# Nanobody variants against an OsmC/Ohr family protein

The target was an OsmC/Ohr family protein from Gemmatimonadota.

Target sequence: MKITLLGDDAVRLEAAPGPLTVEAERADQPYSPFHMLGSSLALCEYSVLASWAAHAKLPTDDLAVEVRWTVDDKAHQVSAIALTLHWPSLPEARREAAKRATAICPIHRTLSHPPPIAVEVRQ

Starting nanobody, numbered sequentially rather than by an antibody scheme: QWQLVESGGGLVQAGGSLRLSCTASGFTVGTADMGWYRQTAGNEREWVAHIFFFGFILYADSVKGRFTISRDNAKNTVYLQMNSLKPEDTAVYYCAAFLLVENRTSWGQGTPVTVSS

This is the structural model for those sequences.
């Protein structure tokens, strides 16, 4: 698997031989907390789609999952996430089913229904 | 080579239970997405249950509450516990692995399950 950092506000995850790598388009691009959030979603979605594709007997060699986000500077948070599936071999008739499959991902569900965050300080 | 070997199939009365086993060789089950599928004569393979490498579990609606998928990394084995079996559960059951790092899918040869009324 390969994760590509697409500037400051997106990642792309795709199949690649060998270990998981993280690469940037720009040599000095940091792997930010937002890229880590996007990568978590991308990996989860890829795993769900690969499972669905195997059931449907569809190849995933050309599947890439792109996650792009918008930061609201005033609210200090991600305000929107766009998920794009790049899948040239996917039959047209399967497009809506692939979209429905993305909702199975537990990271997707968590971001849609955020859990409470409890904080404890220990000295 | 990457291999999956299913076992535990057989003949059972309706309302009974079976536990299927799927033992992997050549890879570690904890690093793969693992699933169970079933097939009846003249029909396409039907998805039954799935366990992702990060531990998330899904079931087909037809088996929810009756079947349980689990993983034992020490034995390199995935299980399907099938309870409250119905004649409609009669099929050949297949184990499958998604090796995301290798971008490969591996299938077992299948284990037949017959549920009699």
């Amino acid at each position: 698997m390969k994760i590509t950092l697409l500037g400051d506000d997106a990642v792309r995850l795709e199949a690649a031989p060998g270990p998981l790598t993280v690469e940037a388009e720009r040599a000095d691009q940091p792997y930010s907390p937002f890229h880590m959030l996007g990568s978590s979603l991308a990996l989860c979605e890829y795993s769900v789609l690969a499972s669905w594709a195997a059931h449907a007997k569809l190849p995933t060699d050309d599947l890439a999952v792109e996650v792009r986000w918008t930061v609201d500077d005033k609210a200090h948070q991600v305000s929107a996430i766009a998920l794009t599936l790049h899948w040239p071999s996917l039959p047209e008739a399967r497009r809506e089913a692939a979209k429905r499959a993305t909702a199975i991902c537990p990271i997707h569900r968590t971001l849609s229904h955020p859990p409470p965050i409890a904080v404890e300080v220990r000295q | 080579q990457w291999q999956l070997v299913e076992s535990g199939g057989g003949l059972v009365q309706a309302g009974g239970s079976l536990r299927l086993s799927c033992t992997a060789s050549g890879f570690t089950v904890g690093t793969a997405d693992m699933g169970w599928y079933r097939q009846t004569a003249g029909n396409e393979r039907e998805w039954v249950a799935h366990i992702f490498f990060f531990g998330f579990i899904l079931y087909a609606d037809s088996v929810k509450g009756r079947f349980t998928i689990s993983r034992d990394n020490a034995k390199n084995t995935v299980y399907l516990q099938m309870n409250s079996l119905k004649p409609e559960d009669t099929a050949v059951y297949y184990c499958a692995a998604f090796l995301l790092v290798e971008n490969r899918t591996s299938w077992g040869q299948g284990t037949p399950v017959t549920v009699s009324s």

All structures and binding outcomes described here were computed, not measured.

## Trial 1: p.Asn103Arg

Once p.Asn103Arg was made in CDR3, the predicted interaction stayed about as strong as in the starting design. Asn103 had packed against target Ala15 and hydrogen-bonded to target Asp61. Arginine touched both, forming a salt bridge with Asp61 and a hydrogen bond to its backbone. The cost of ordering a long side chain may have offset these additions. The starting design remained the template, the best design so far.

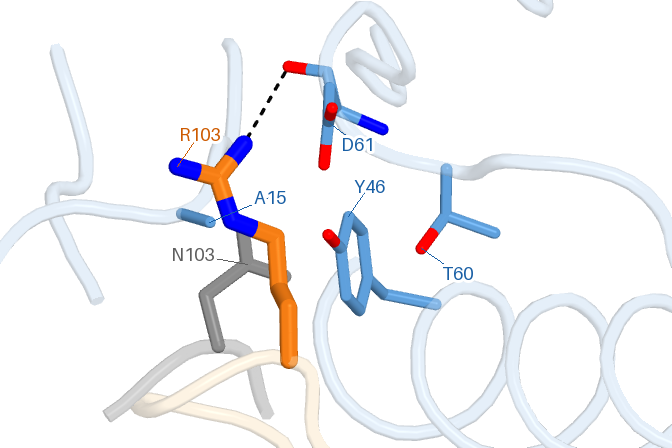
The p.Asn103Arg site, with the old side chain in gray, the new one in orange and target residues, including Ala15 and Asp61, in blue. The close-ups each come from a single predicted structure, whose polar contacts are dashed; the text counts only contacts that most of the models share.

## Trial 2: p.Phe54Ile

The CDR2 mutation p.Phe54Ile worsened predicted affinity. Phe54 had rested against target Cys44 and Pro106, whereas the variant could not be placed reliably. A smaller, branched side chain probably covered this patch less well than an aromatic ring, and phenylalanine was retained.

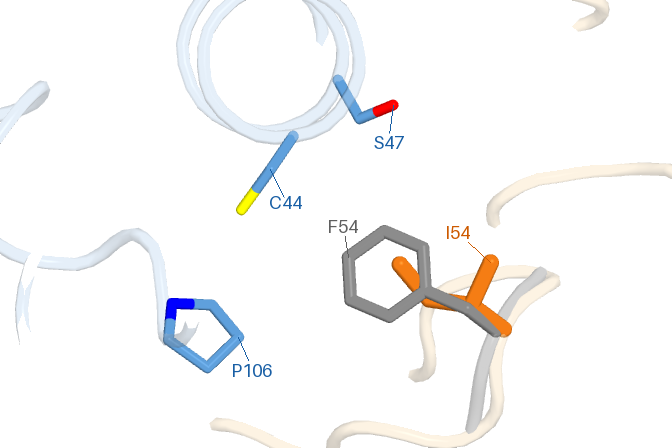
The p.Phe54Ile variant laid onto the template's pose, near target Cys44, Ser47 and Pro106.

## Trial 3: p.Phe56Thr

The p.Phe56Thr variant was predicted to engage the target less strongly than the template did. Phe56, in CDR2, had lain against target Pro106, and no dependable binding mode emerged with threonine. Aromatic rings pair well with proline, a fit that a small polar residue presumably could not reproduce. The mutation was dropped.

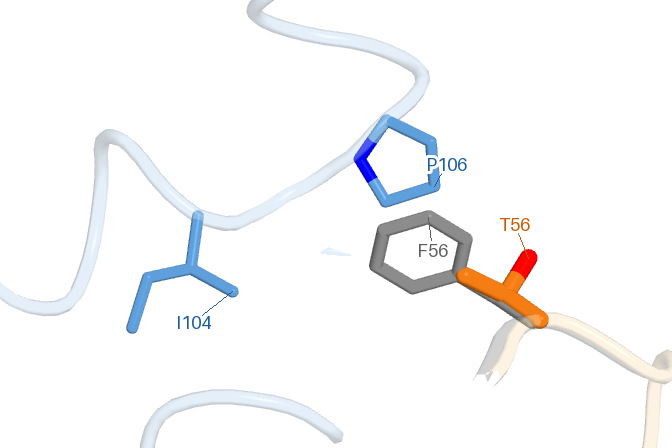
The p.Phe56Thr variant superimposed on the template's pose, beside target Ile104 and Pro106.

## Trial 4: p.Leu58Ser

With p.Leu58Ser in CDR2, the binder's modelled grip on the target weakened. Leu58 had made a hydrophobic contact with target Ile104. The variant's placement was uncertain, but serine was probably too short and polar to serve the same role. The template was unchanged.

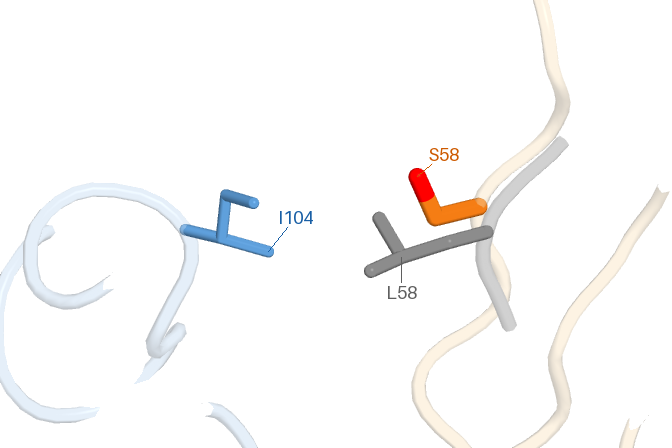
The p.Leu58Ser site and target Ile104.

## Trial 5: p.Val101Trp

Once p.Val101Trp was introduced into CDR3, the predicted interaction was strengthened. Val101 had only grazed target Met1 and the stretch from Ala16 to Pro19. The larger tryptophan packed against Met1, which apparently outweighed the loss of contact between binder Asn103 and target Ala15. This variant became the template.

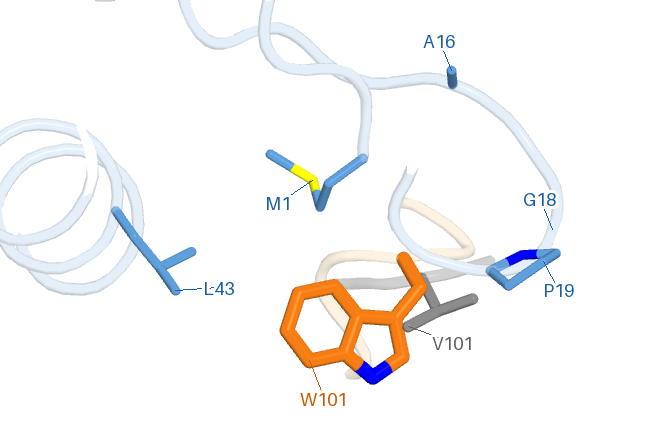
The p.Val101Trp site with target Met1, Ala16, Gly18, Pro19 and Leu43.

## Trial 6: p.Leu58Lys

The CDR2 mutation p.Leu58Lys greatly worsened predicted affinity and was discarded. It removed the leucine that met target Ile104, and no reliable complex was obtained. Together with the serine result, this suggested that polar or charged groups were poorly suited to that hydrophobic neighbour.

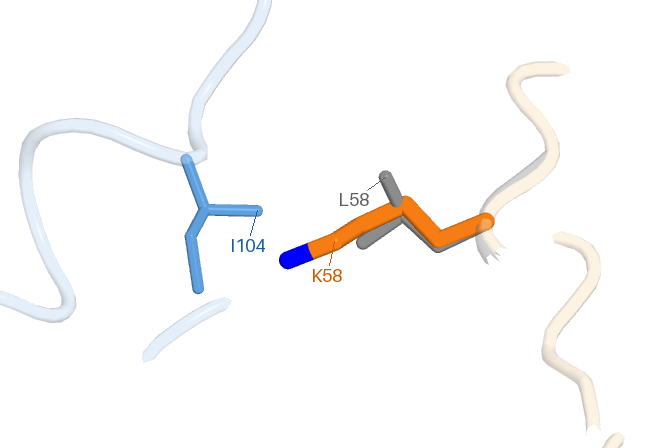
The p.Leu58Lys variant overlaid on the template's pose, next to target Ile104.

## Trial 7: p.Asp33Ile

The p.Asp33Ile variant was computed to engage the target more strongly than the template did. In CDR1, Asp33 had scarcely reached target Ser47, while isoleucine packed against it. Binder His50 also gained packing against target Ser51, and framework Glu44 formed a salt bridge with target Lys57. Removing a carboxylate, which is costly to bury, may have let the binder settle against the target helix. The mutation was carried forward.

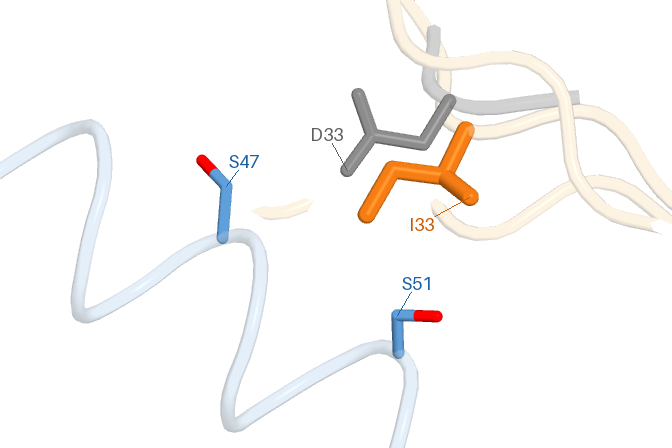
The p.Asp33Ile site with target Ser47 and Ser51.

## Trial 8: p.Leu100Trp

With p.Leu100Trp in CDR3, the binder was predicted to grip the target far less well. Leu100 had sat against Tyr46 and Ser47 on the target helix, and the variant had no well-defined pose. The indole was plausibly too bulky for that space, so the template kept leucine.

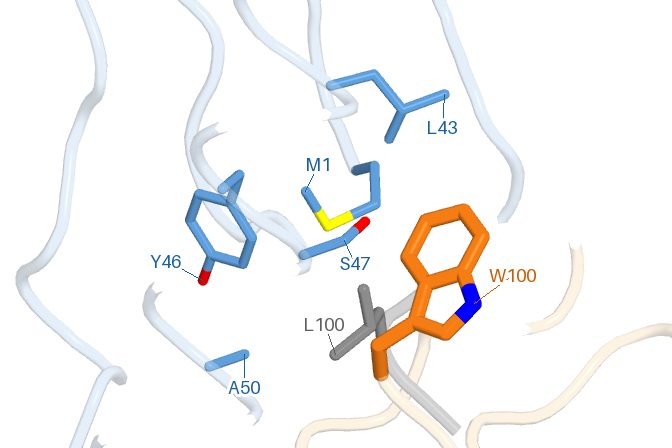
The p.Leu100Trp variant laid onto the template's pose, among target residues including Tyr46, Ser47 and Ala50.

## Trial 9: p.His50Asn/p.Phe56Met

Once p.His50Asn/p.Phe56Met was made in CDR2, the predicted interaction was severely undermined. Asn50 kept histidine's hydrogen bond to target Ser51 but lost the accompanying packing. Met56 touched target Ile104 and Pro106, as Phe56 did in this template, while binder Trp101 lost target Met1. Exchanging two rings for more flexible side chains may have loosened the fit, although neither mutation was tested alone. Both were dropped.

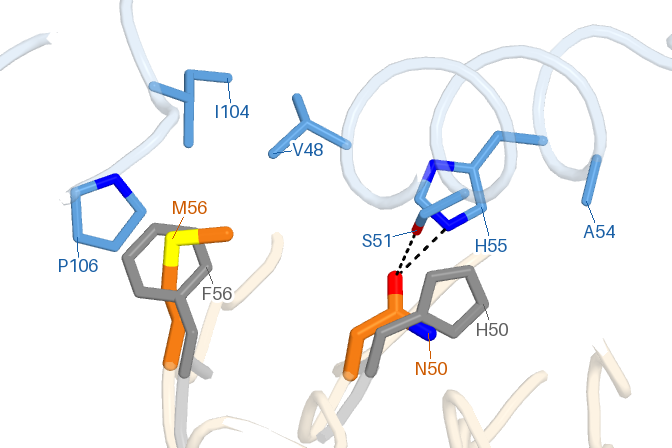
The p.His50Asn/p.Phe56Met sites with target residues including Ser51, Ile104 and Pro106.

## Trial 10: p.Ile33Ser/p.Phe53Tyr

The pair p.Ile33Ser/p.Phe53Tyr, in CDR1 and CDR2, lowered predicted affinity and was not kept. Ile33 had packed against target Ser47, and Phe53 against target Leu43. Both replacements made only glancing contacts, and binder Phe56 lost target Ile104. The result was consistent with a preference for nonpolar side chains here, but did not separate the two effects.

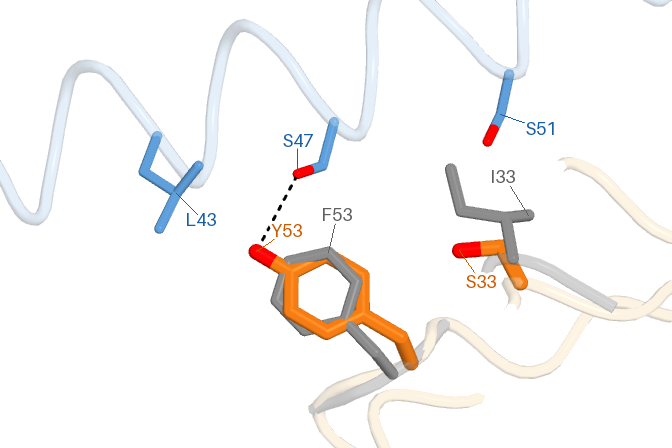
The p.Ile33Ser/p.Phe53Tyr sites with target Leu43, Ser47 and Ser51.

## Trial 11: p.Phe56Val

The p.Phe56Val variant was predicted to engage the target far less strongly than the template did. The CDR2 phenylalanine had spanned target Ile104 and Pro106, and the variant could not be positioned with confidence. Since nonpolar valine was disfavored as well as threonine, reach and shape probably mattered beyond hydrophobicity alone. Phe56 stayed.

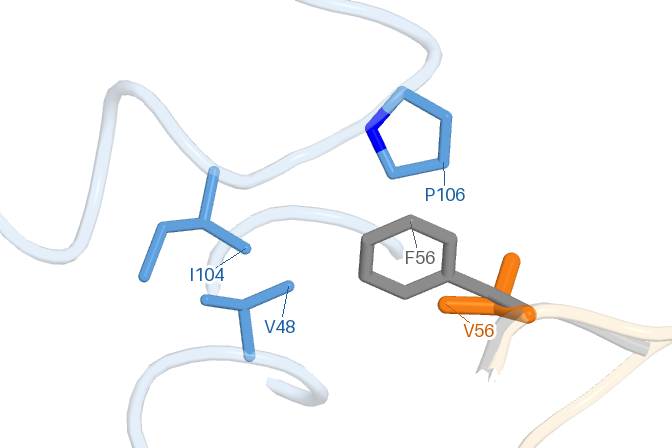
The p.Phe56Val variant superimposed on the template's pose, near target Val48, Ile104 and Pro106.

## Trial 12: p.Asn103Lys

With p.Asn103Lys in CDR3, the binder's predicted grip improved, giving a new template. Lysine traded the hydrogen bond with target Asp61 for packing against target Ala15, and binder Leu100 gained contact with target Ala50. Positive charge alone seemed an unlikely explanation, because arginine had made no clear difference. Lysine may instead have helped by restoring the Ala15 contact, which the template in the arginine trial still possessed.

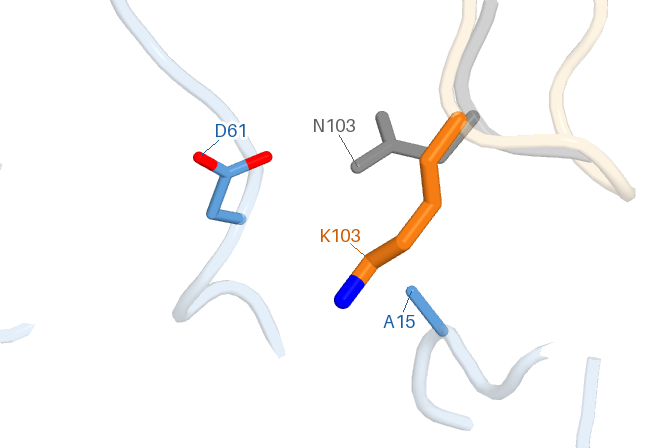
The p.Asn103Lys site with target Ala15 and Asp61.

## Trial 13: p.Ile33Leu/p.Phe54Trp

Once p.Ile33Leu/p.Phe54Trp was made in CDR1 and CDR2, the modelled interaction was strengthened. Binder residue 33 shifted its packing from target Ser47 to Ser51. Phe54 had packed only against target Ser47 in this template, whereas Trp54 also covered Cys44 and Pro106 and hydrogen-bonded to Ser47.

Elsewhere, binder Trp101 gained target Leu13, Ala15 and Leu43, while binder Phe53 and Leu100 lost Ser47. A broad ring with a hydrogen-bond donor plausibly suited this partly polar patch, but the gain could not be assigned to either mutation. Both entered the template.

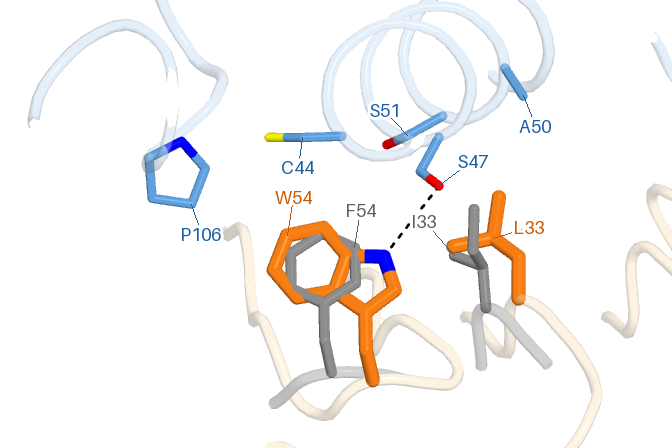
The p.Ile33Leu/p.Phe54Trp sites with target residues including Cys44, Ser47, Ser51 and Pro106.

## Trial 14: p.Trp54Phe/p.Phe98Leu

The pair p.Trp54Phe/p.Phe98Leu worsened computed affinity and was set aside. In CDR2, Phe54 still packed against target Ser47 but lost the hydrogen bond and the contacts with Cys44 and Pro106. In CDR3, Phe98 had rested on target Ala54, which leucine merely brushed. Binder Tyr37, Trp101 and Lys103 also lost packing against target His55, Leu13 and Asp61, respectively. Either reduction in side-chain size could have contributed.

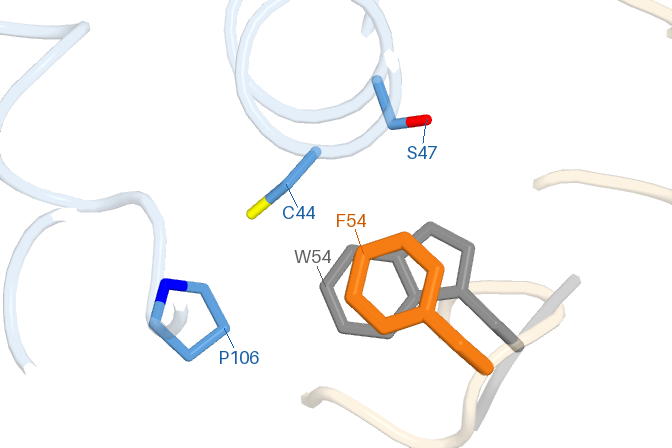
The p.Trp54Phe site with target Cys44, Ser47 and Pro106.

## Trial 15: p.Phe98Leu

The variant with p.Phe98Leu alone was predicted to engage the target much less strongly than the template did. Leu98 maintained contact with target Ala54, yet binder Trp54 lost its hydrogen bond to target Ser47 and its packing against Pro106, and binder Lys103 no longer packed against target Asp61. Phe98, which was retained, may therefore have supported the wider binding geometry. The contacts did not explain why this mutation fared worse alone than in the preceding pair.

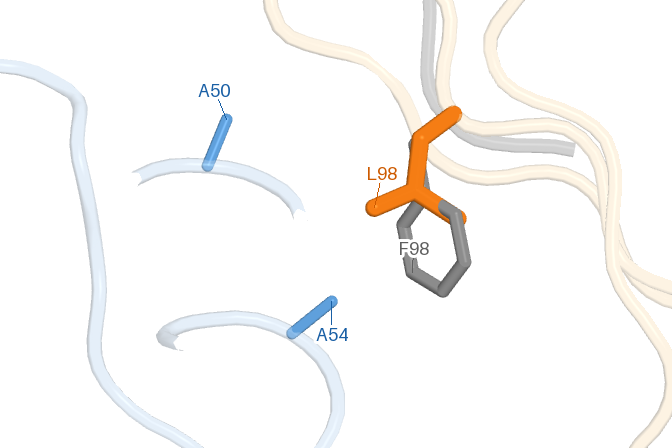
The p.Phe98Leu site with target Ala50 and Ala54.

## Trial 16: p.Phe53Met/p.Trp101Met

With p.Phe53Met/p.Trp101Met, the binder's predicted grip was far weaker. In CDR2, Met53 lost target Leu43 and only skimmed Ser47. In CDR3, Trp101 had contacted target Met1, Leu13, Ala15, Leu43 and Tyr46, whereas methionine reached just Met1 and Pro19. Binder Trp54 lost its hydrogen bond to target Ser47, and binder Lys103 lost its packing and backbone hydrogen bond with target Asp61. Flexible chains apparently replaced the aromatic surfaces poorly, though their separate effects were unresolved. Neither mutation was adopted.

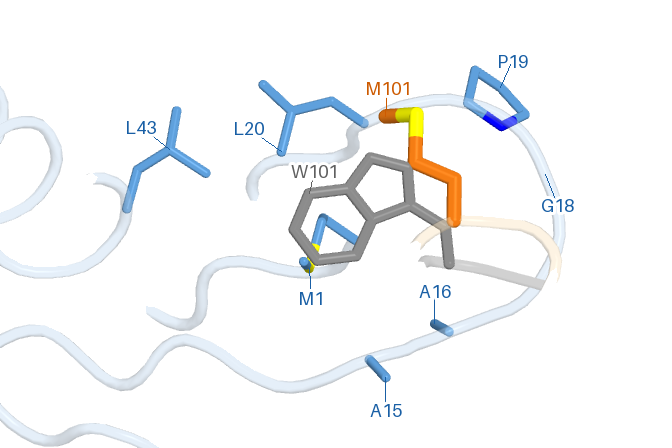
The p.Trp101Met site with target residues including Met1, Ala15, Pro19 and Leu43.

## Final design and target preferences

The best design was the variant from trial 13. It differed from the start by p.Asp33Leu/p.Phe54Trp/p.Val101Trp/p.Asn103Lys, ranked far above it in predicted binding and had a confidently modelled interface.

Final sequence: QWQLVESGGGLVQAGGSLRLSCTASGFTVGTALMGWYRQTAGNEREWVAHIFFWGFILYADSVKGRFTISRDNAKNTVYLQMNSLKPEDTAVYYCAAFLLWEKRTSWGQGTPVTVSS

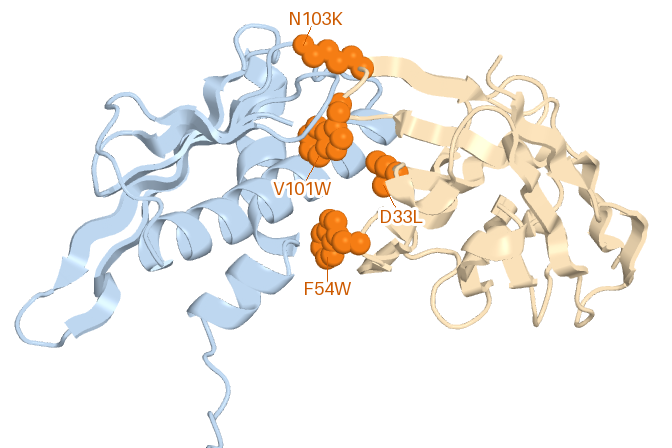
The whole final complex, with the target in pale blue, the binder in pale orange and side chains that differ from the start as orange spheres.

The predictions favored a largely aromatic and aliphatic binder surface along the target's helical stretch from Leu43 to His55. In CDR2, they favored Phe53 against target Leu43, a large aromatic at position 54 near target Cys44 and Ser47, and Phe56 and Leu58 over the patch formed by target Ile104 and Pro106. Binder His50 supplied both packing and a hydrogen bond to target Ser51, beside a preferably aliphatic residue at CDR1 position 33. In CDR3, the favored set was Phe98 against target Ala54, a moderately sized Leu100, a broad Trp101 among the target's nonpolar residues, and Lys103 reaching target Ala15 and Asp61.

Binder Phe52 contacted target Ser47, Val48 and Ser51, framework Tyr37 and Trp47 met target His55, and framework Glu44 paired with target Lys57, but none of these positions was varied. Evidence for His50, Phe53, Leu33 and Trp54 came only from paired mutations.

The predictions argued against aspartate at binder position 33, small branched residues at 54 or 56, and polar or charged residues at 58. Size had to match the site, since leucine in place of the ring at 98 and tryptophan in place of leucine at 100 were both strongly disfavored.